# Nanobody mutants against Nitrobacter hamburgensis xanthine-guanine phosphoribosyltransferase

Target sequence: MTANTTPGKAFPVSWDQFHRDCRALTWRLNETGPFHAVVAITRGGLVPAAIVARELGVRVIDTVCIVSYDHNQKSELKVLKDISDATAKLGGGTGKGLLIVDDLVDTGATARVVRAMIPDAHFAAVYAKPLGKPLVDTFITEVSQDTWIYFPWDLDLAFAPPLRDGAA

Starting nanobody, numbered sequentially along the chain: EVQLVESGGGVVQPGGSLRLSCAASGSISSTGIMYWYRQAAGIERELIATILSSGSARYVDSVKGRFTISRDNSENTMYLQMNSLRAEDTGLYYCAALRLRGGIATDYWGQGTLVTVSS

Structure prediction before any mutation:
């Protein structure tokens, strides 16, 4: 069988490696804190946010949900869930003292929206690609723009689609 | 609706300076964020600088120390001061802004202004 052995195009991450990368991210973030709350960008930010929040001793975790949708043949991003008023207050209205966590910042499209929402928050991602990197304050590993990252929850012998394929 | 119009591009020798302007028509919220992007021939458009409504700015490493982004909210205008220009800075420079209204994030882009650095 021909395996996916093109190294410049694939970056598979095991659960063990992902956990170690999230802990490394936490150690870098500890130099910046303290943080009042963690804000995960759903869905990919949920797992790293749980690890980071636990390790930093941050008990308030909130989420932001942003989806793309087509309107008049133009793709736009919609904020389906913003942070709560309580979380916003902890961030002084502009996100100061809030920690945003995502798994990957690729093109930066989602990151630009989150930056506009809570501009003073610290933005962390486990991995970054060149186009998104300028929008991230802290990350562990940069990969090339054309690299496909296989996160532990995606891994099988091949890409495993979600059990429920909900077209958005 | 917001329209962005860049100006100030031109031909300059290496080591020279240019100041780009981005005039916005229409209302951009004071909480908006504005960007400069550039695109060299055959390459994806890259972000080079951002500025928040507070005036806080961020830069990519390749322009840090040479370029300065600034914003005049009262005139609805953003600027990019480019010093110590190099041949690799040649490209089409775009102004961009993000507006978030009613949960909808809308990007606005200018048409671009050409910067050519050659001897």
């Amino acid at each position: 069988m021909t395996a996916n052995t093109t190294p410049g195009k694939a970056f598979p991450v095991s659960w063990d490696q992902f956990h170690r990368d999230c802990r490394a991210l936490t150690w870098r973030l500890n130099e910046t804190g303290p943080f009042h709350a963690v804000v995960a960008i759903t869905r990919g930010g949920l797992v790293p946010a749980a690890i980071v929040a636990r390790e930093l001793g941050v008990r308030v975790i909130d989420t932001v949900c942003i989806v793309s949708y087509d309107h008049n043949q133009k793709s736009e991003l919609k904020v389906l869930k913003d942070i709560s008023d309580a979380t916003a207050k902890l961030g002084g209205g502009t996100g100061k003292g809030l920690l945003i966590v995502d798994d990957l910042v690729d093109t930066g499209a989602t990151a630009r929206v989150v930056r506009a929402m809570i501009p003073d928050a610290h933005f962390a991602a486990v991995y970054a690609k060149p186009l998104g990197k300028p929008l991230v304050d802290t990350f562990i590993t940069e990969v090339s723009q054309d690299t496909w990252i296989y996160f532990p929850w995606d891994l099988d012998l091949a890409f495993a689609p979600p059990l429920r394929d909900g077209a958005a | 609706e917001v329209q962005l119009v860049e100006s100030g591009g031109g031909v300059v020798q290496p080591g020279g300076s240019l100041r780009l302007s981005c005039a916005a028509s229409g209302s951009i919220s004071s909480t908006g964020i504005m960007y400069w992007y550039r695109q060299a021939a055959g390459i994806e458009r890259e972000l080079i600088a951002t500025i928040l409504s507070s005036g806080s700015a961020r830069y990519v490493d390749s322009v840090k120390g040479r370029f300065t982004i600034s914003r005049d909210n009262s005139e609805n205008t953003m600027y990019l001061q480019m010093n110590s220009l190099r041949a690799e800075d040649t490209g089409l420079y775009y102004c961009a802004a993000l507006r978030l209204r009613g949960g909808i994030a809308t990007d606005y882009w200018g048409q671009g202004t050409l910067v050519t650095v050659s001897s």

All structures and outcomes here come from a structure prediction model, and no binding has been measured.

## Ile104→Val

Ile104→Val, in the binder's CDR3, ranks lower than the starting design. Isoleucine rests against target Tyr69 and Lys78, whereas the valine mutant cannot be placed reliably on the target. Valine is one carbon smaller and may not reach these strand residues, though the uncertain model cannot confirm this.

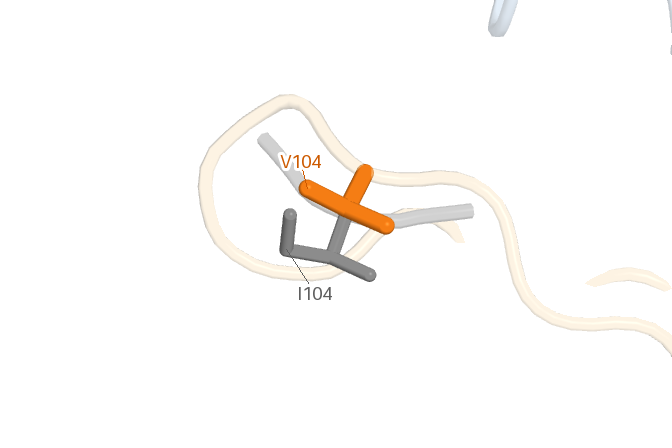
Ile104→Val, with the old binder laid onto the new pose, the old side chain gray and the new one orange; target residues, blue in close-ups, are too distant to be drawn here. Dashes in these pictures mark polar contacts in a single prediction; some don't hold up in repeat predictions, and the text doesn't count them.

## Ile104→Tyr

Ile104→Tyr is predicted to be damaging, so the starting design remains the current lead. Again, the packing against target Tyr69 and Lys78 gives way to an unreliable pose. With both a smaller and a larger residue faring worse, isoleucine's particular shape may matter.

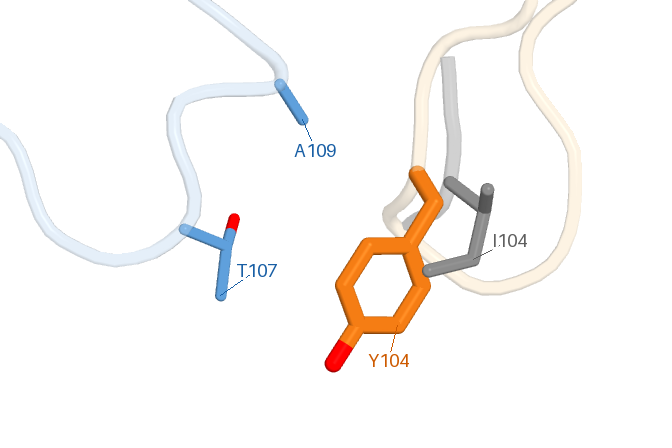
Ile104→Tyr with target Thr107 and Ala109, the old binder superposed on the new pose.

## Thr50→Tyr

Thr50→Tyr, in CDR2, ranks far higher and becomes the current lead. Threonine has no consistent contact with the target, but tyrosine reaches Leu135 on a target helix. The aromatic ring probably fills space that the short side chain leaves empty, burying more hydrophobic surface.

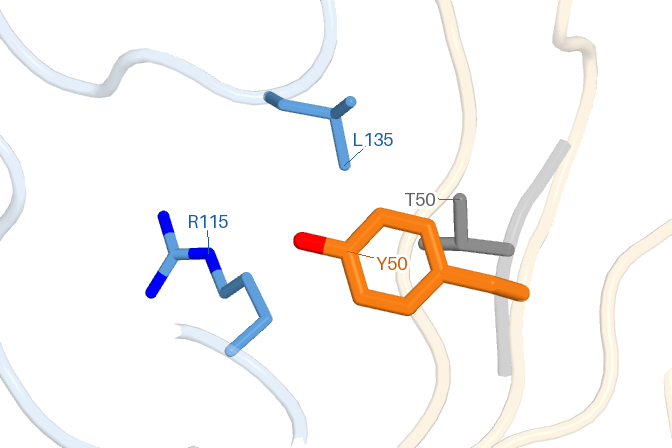
Thr50→Tyr with target Arg115 and Leu135.

## Leu52→Val

The CDR2 mutation Leu52→Val is predicted to be tolerated, with no gain, and is not kept. Both side chains lie against target Pro119, suggesting that a smaller aliphatic group is enough for this loop. Among the shifts elsewhere, binder Tyr50 gains a hydrogen bond to target Arg115, and binder Leu98 trades target Val113 for Arg112.

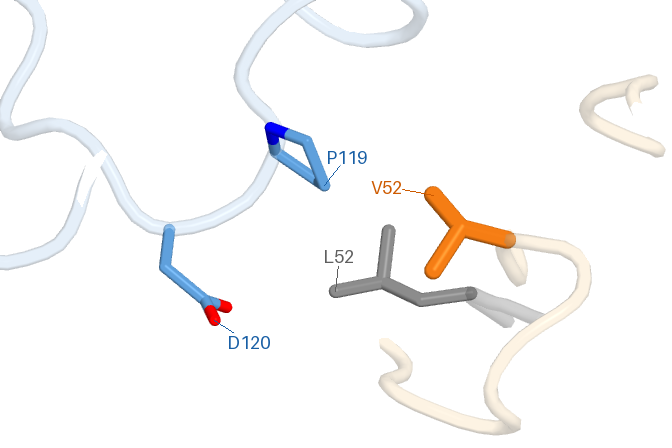
Leu52→Val with target Pro119 and Asp120.

## Thr106→Asn

With Thr106→Asn in CDR3, the mutant ranks about level with the current lead, which stays. Either residue only grazes target Glu76, so this polar exchange probably has little to act on. Binder Ala105 loses its packing against target Leu77 and Val113, while binder Tyr50 and Leu98 gain contacts.

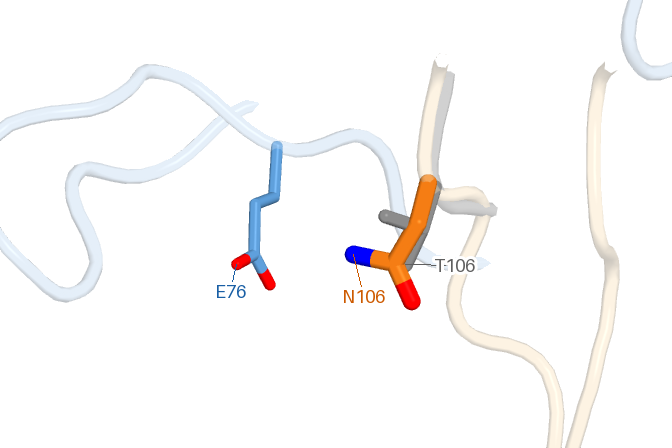
Thr106→Asn with target Glu76.

## Ser56→Lys

Ser56→Lys, in CDR2, ranks worse and is dropped. Serine has no regular partner on the target. The lysine mutant docks differently, its new side chain just brushing target Asp82 and Ile83. The added length and positive charge may disfavor the earlier pose, but the contacts do not show how.

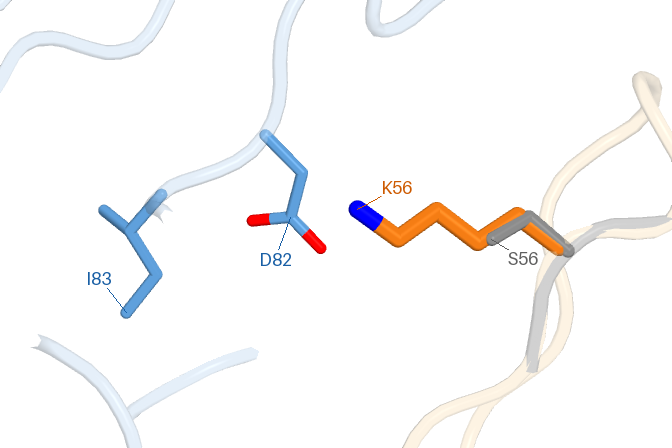
Ser56→Lys with target Asp82 and Ile83, the old binder overlaid on the new pose.

## Leu52→Met and Ala96→Asp

Together, Leu52→Met in CDR2 and Ala96→Asp in CDR3 are predicted to be advantageous, and both pass into the current lead. Alanine hardly reaches target Arg112, whereas aspartate forms a salt bridge with it, and binder Leu98 also settles against that arginine. Methionine touches target Pro119 more lightly than leucine does. The new charge pair is a tempting explanation, but this mutant cannot separate the two mutations.

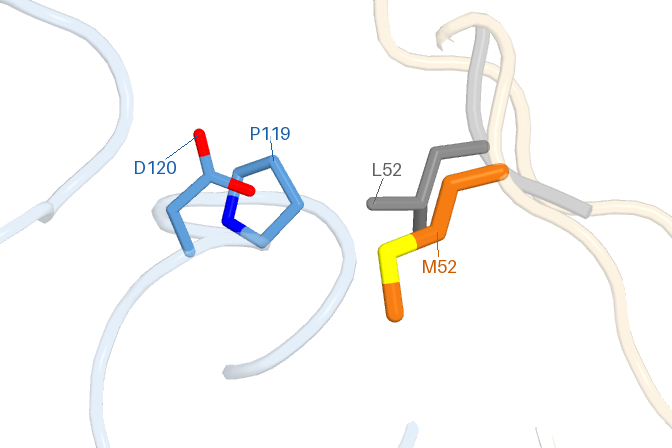
Leu52→Met with target Pro119 and Asp120.

## Tyr50→Thr and Leu100→Ile

Combining the reversion Tyr50→Thr with Leu100→Ile in CDR3 ranks lower, and neither is kept. In the current lead, Tyr50 lies against target Leu135 and hydrogen-bonds to the backbone of target Pro134; threonine does neither. Isoleucine preserves leucine's contact with target Met117 and adds Val113. Given the earlier result at position 50, losing the ring is the likelier cause, although Leu100→Ile is not tested alone.

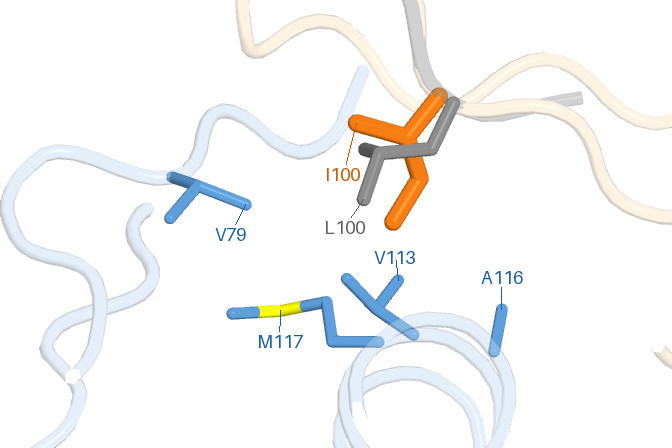
Leu100→Ile with target Val79, Val113, Ala116 and Met117.

## Asp107→Trp

Asp107→Trp, in CDR3, leaves the ranking about unchanged and is not adopted. The salt bridge to target Arg112 is lost, and the indole instead spreads over target Glu76, Leu77, Ala109, Arg112 and Val113. Broad packing may compensate for the missing charge pair, but touching more of the target does not in itself improve a design.

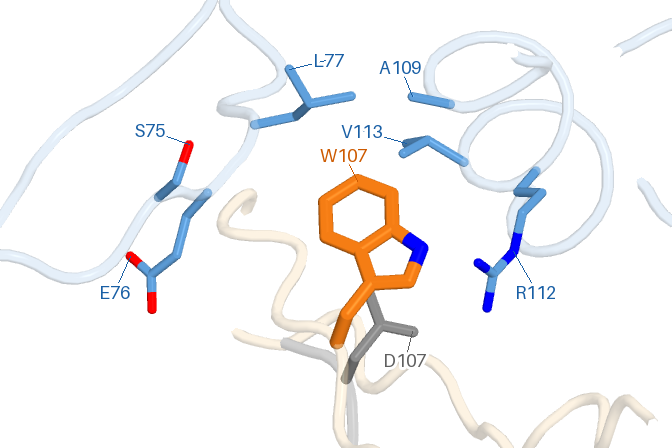
Asp107→Trp with target Ser75, Glu76, Leu77, Ala109, Arg112 and Val113.

## Ile33→Ala

In CDR1, Ile33→Ala is predicted to be tolerated, without displacing the current lead. Isoleucine presses against target Arg115, which alanine scarcely reaches. Gains elsewhere may offset this: binder Ser54 hydrogen-bonds to target Asp120, and binder Ile104 and Ala105 meet target Tyr69 and Leu77, respectively.

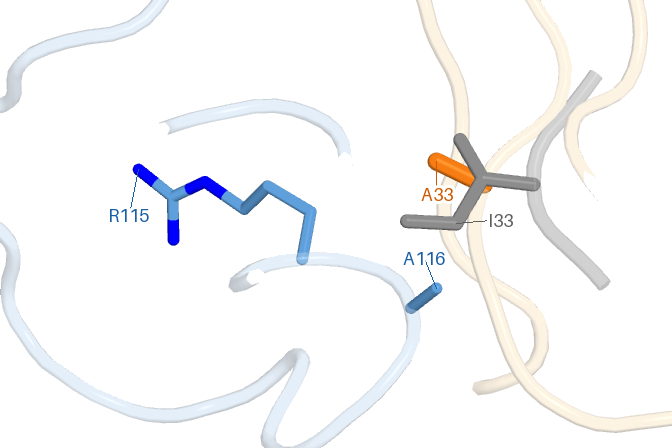
Ile33→Ala with target Arg115 and Ala116.

## Ala105→Val

The CDR3 mutant Ala105→Val ranks much like the current lead and is set aside. The backbone hydrogen bond with target Leu77 persists, and valine adds packing against target Leu77 and Val113. This position may contribute mainly through its backbone, which either residue supplies.

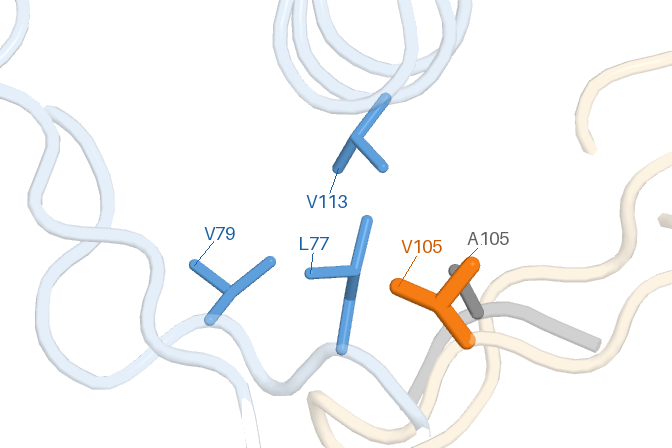
Ala105→Val with target Leu77, Val79 and Val113.

## Arg58→His

Arg58→His, in CDR2, is predicted to be neutral, and the current lead keeps arginine. Arg58 forms a salt bridge with target Asp137 but also sits near the positive charge of target Arg115. Histidine engages neither, so an attraction and a repulsion disappear together and may cancel. Binder framework residue Glu44 also picks up contacts with target Thr2 and Leu131.

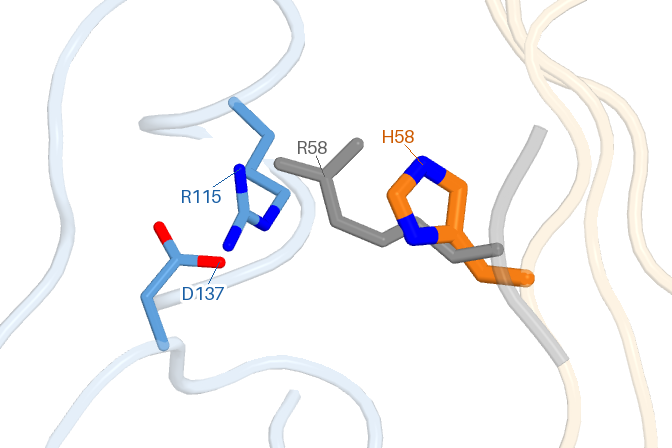
Arg58→His with target Arg115 and Asp137.

## Ile33→Ala and Asp96→Ala

Pairing Ile33→Ala with the reversion Asp96→Ala ranks about the same as the current lead, and neither is carried forward. The packing against target Arg115 and the salt bridge from position 96 to target Arg112 both vanish, while the gains seen with Ile33→Ala alone recur. Since that single mutant is also neutral, the Asp96 bridge appears dispensable, at least in this background. Binder Asp107 may be enough to satisfy the arginine.

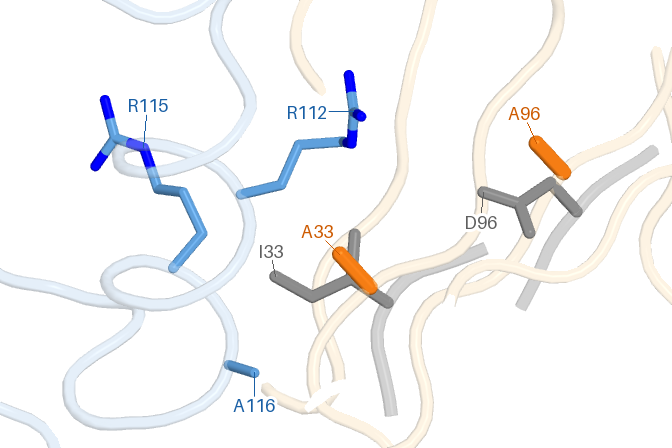
Ile33→Ala and Asp96→Ala with target Arg112, Arg115 and Ala116.

## Leu98→Gln and Asp107→Glu

The CDR3 pair Leu98→Gln and Asp107→Glu is predicted to be damaging and is dropped. Leucine lies against target Arg112, whereas glutamine only skims target Arg112, Val113 and Ala116. Glutamate retains aspartate's salt bridge to that arginine. A polar amide may suit this partly nonpolar helix face poorly, but the longer acid could also contribute.

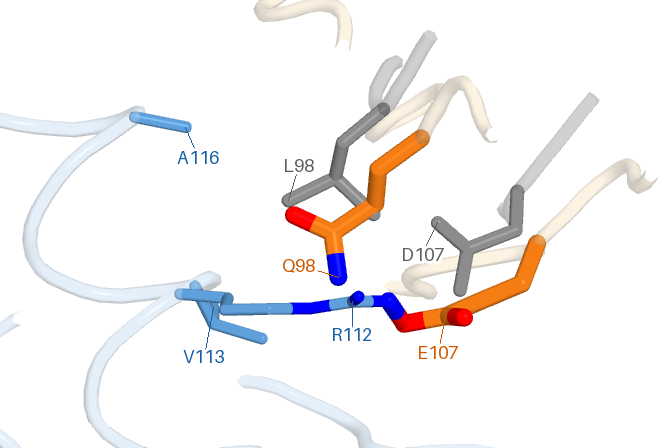
Leu98→Gln and Asp107→Glu with target Arg112, Val113 and Ala116.

## Ile33→Val

Ile33→Val ranks better, making this mutant the current lead. Valine keeps isoleucine's contact with target Arg115 and adds Pro119, while binder Ser54 gains a hydrogen bond to target Asp120. That bond also appears in the neutral alanine mutants, so it is unlikely to explain the gain alone. Valine may be small enough to let the loops settle, yet large enough to preserve packing that alanine loses.

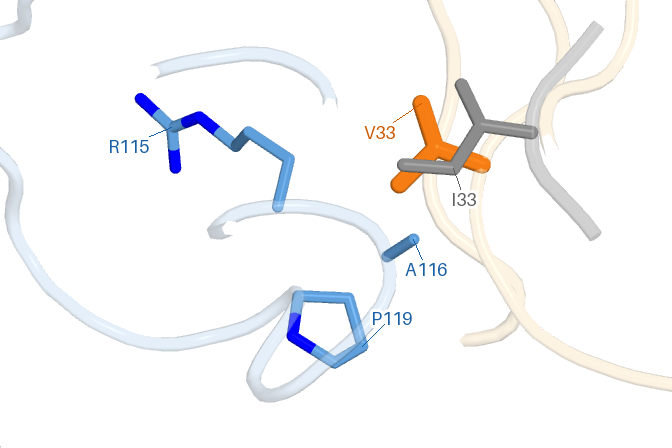
Ile33→Val with target Arg115, Ala116 and Pro119.

## Ser54→Arg

With Ser54→Arg in CDR2, the mutant ranks lower and is not kept. Serine's hydrogen bond to target Asp120 is replaced by arginine packing against target Thr94, and binder Val33 loses target Pro119. Despite their opposite charges, the arginine forms no salt bridge with Asp120, perhaps because it is too long for the gap.

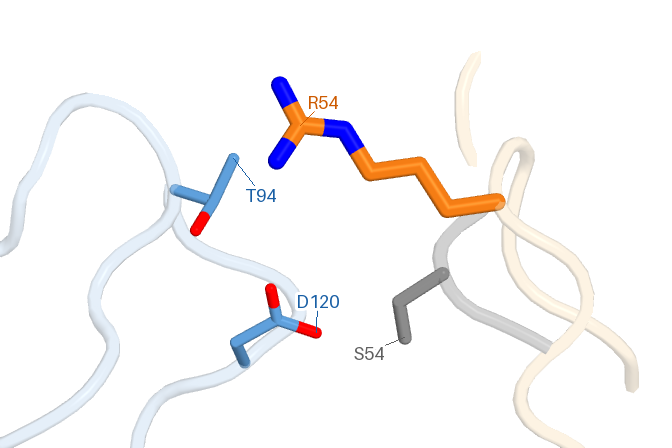
Ser54→Arg with target Thr94 and Asp120.

## Ile33→Val, Thr50→Tyr, Leu52→Met and Ala96→Asp combined

The best design of the series carries these four mutations. It ranks far higher than the start, and its interface is predicted with moderate confidence.

Final nanobody: EVQLVESGGGVVQPGGSLRLSCAASGSISSTGVMYWYRQAAGIERELIAYIMSSGSARYVDSVKGRFTISRDNSENTMYLQMNSLRAEDTGLYYCDALRLRGGIATDYWGQGTLVTVSS

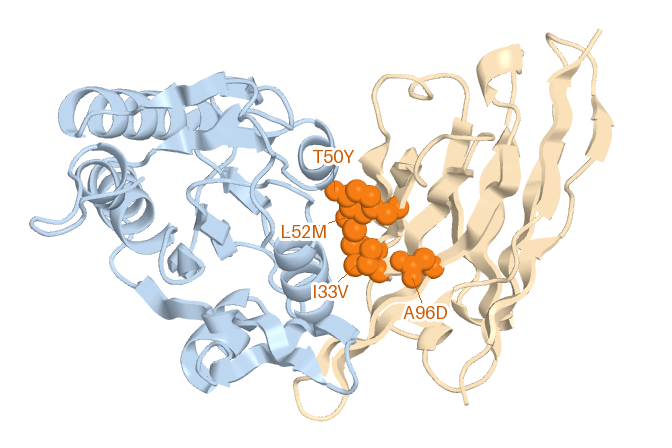
The whole final complex, with the target pale blue, the binder pale orange and the side chains that differ from the start as orange spheres.

## What this target wants from a binder

The predictions most clearly favor tyrosine at binder position 50, where it joins framework Leu47 and Val60 over the target's Pro134–Leu135 patch. Near target Arg115, Pro119 and Asp120 they favor compact residues: valine over isoleucine or alanine at 33, and a hydrogen-bonding serine over arginine at 54. Position 52 accepts several hydrophobic side chains.

In the modelled CDR3, Gly103 and Ala105 pair backbone to backbone with target Val79 and Leu77, and isoleucine is preferred between them at 104. Binder Leu100 covers target Val79 and Met117. Target Arg112 is met by packing from binder Tyr35 and Leu98 and by acids at 96 and 107. Either acid can be replaced in some setting without apparent cost, but losing both is untested.

The predictions argue against valine or tyrosine at binder position 104, long basic residues at 54 or 56, threonine at 50, and glutamine at 98 combined with glutamate at 107. Extra bulk at 105 or 107 adds contacts without a predicted advantage.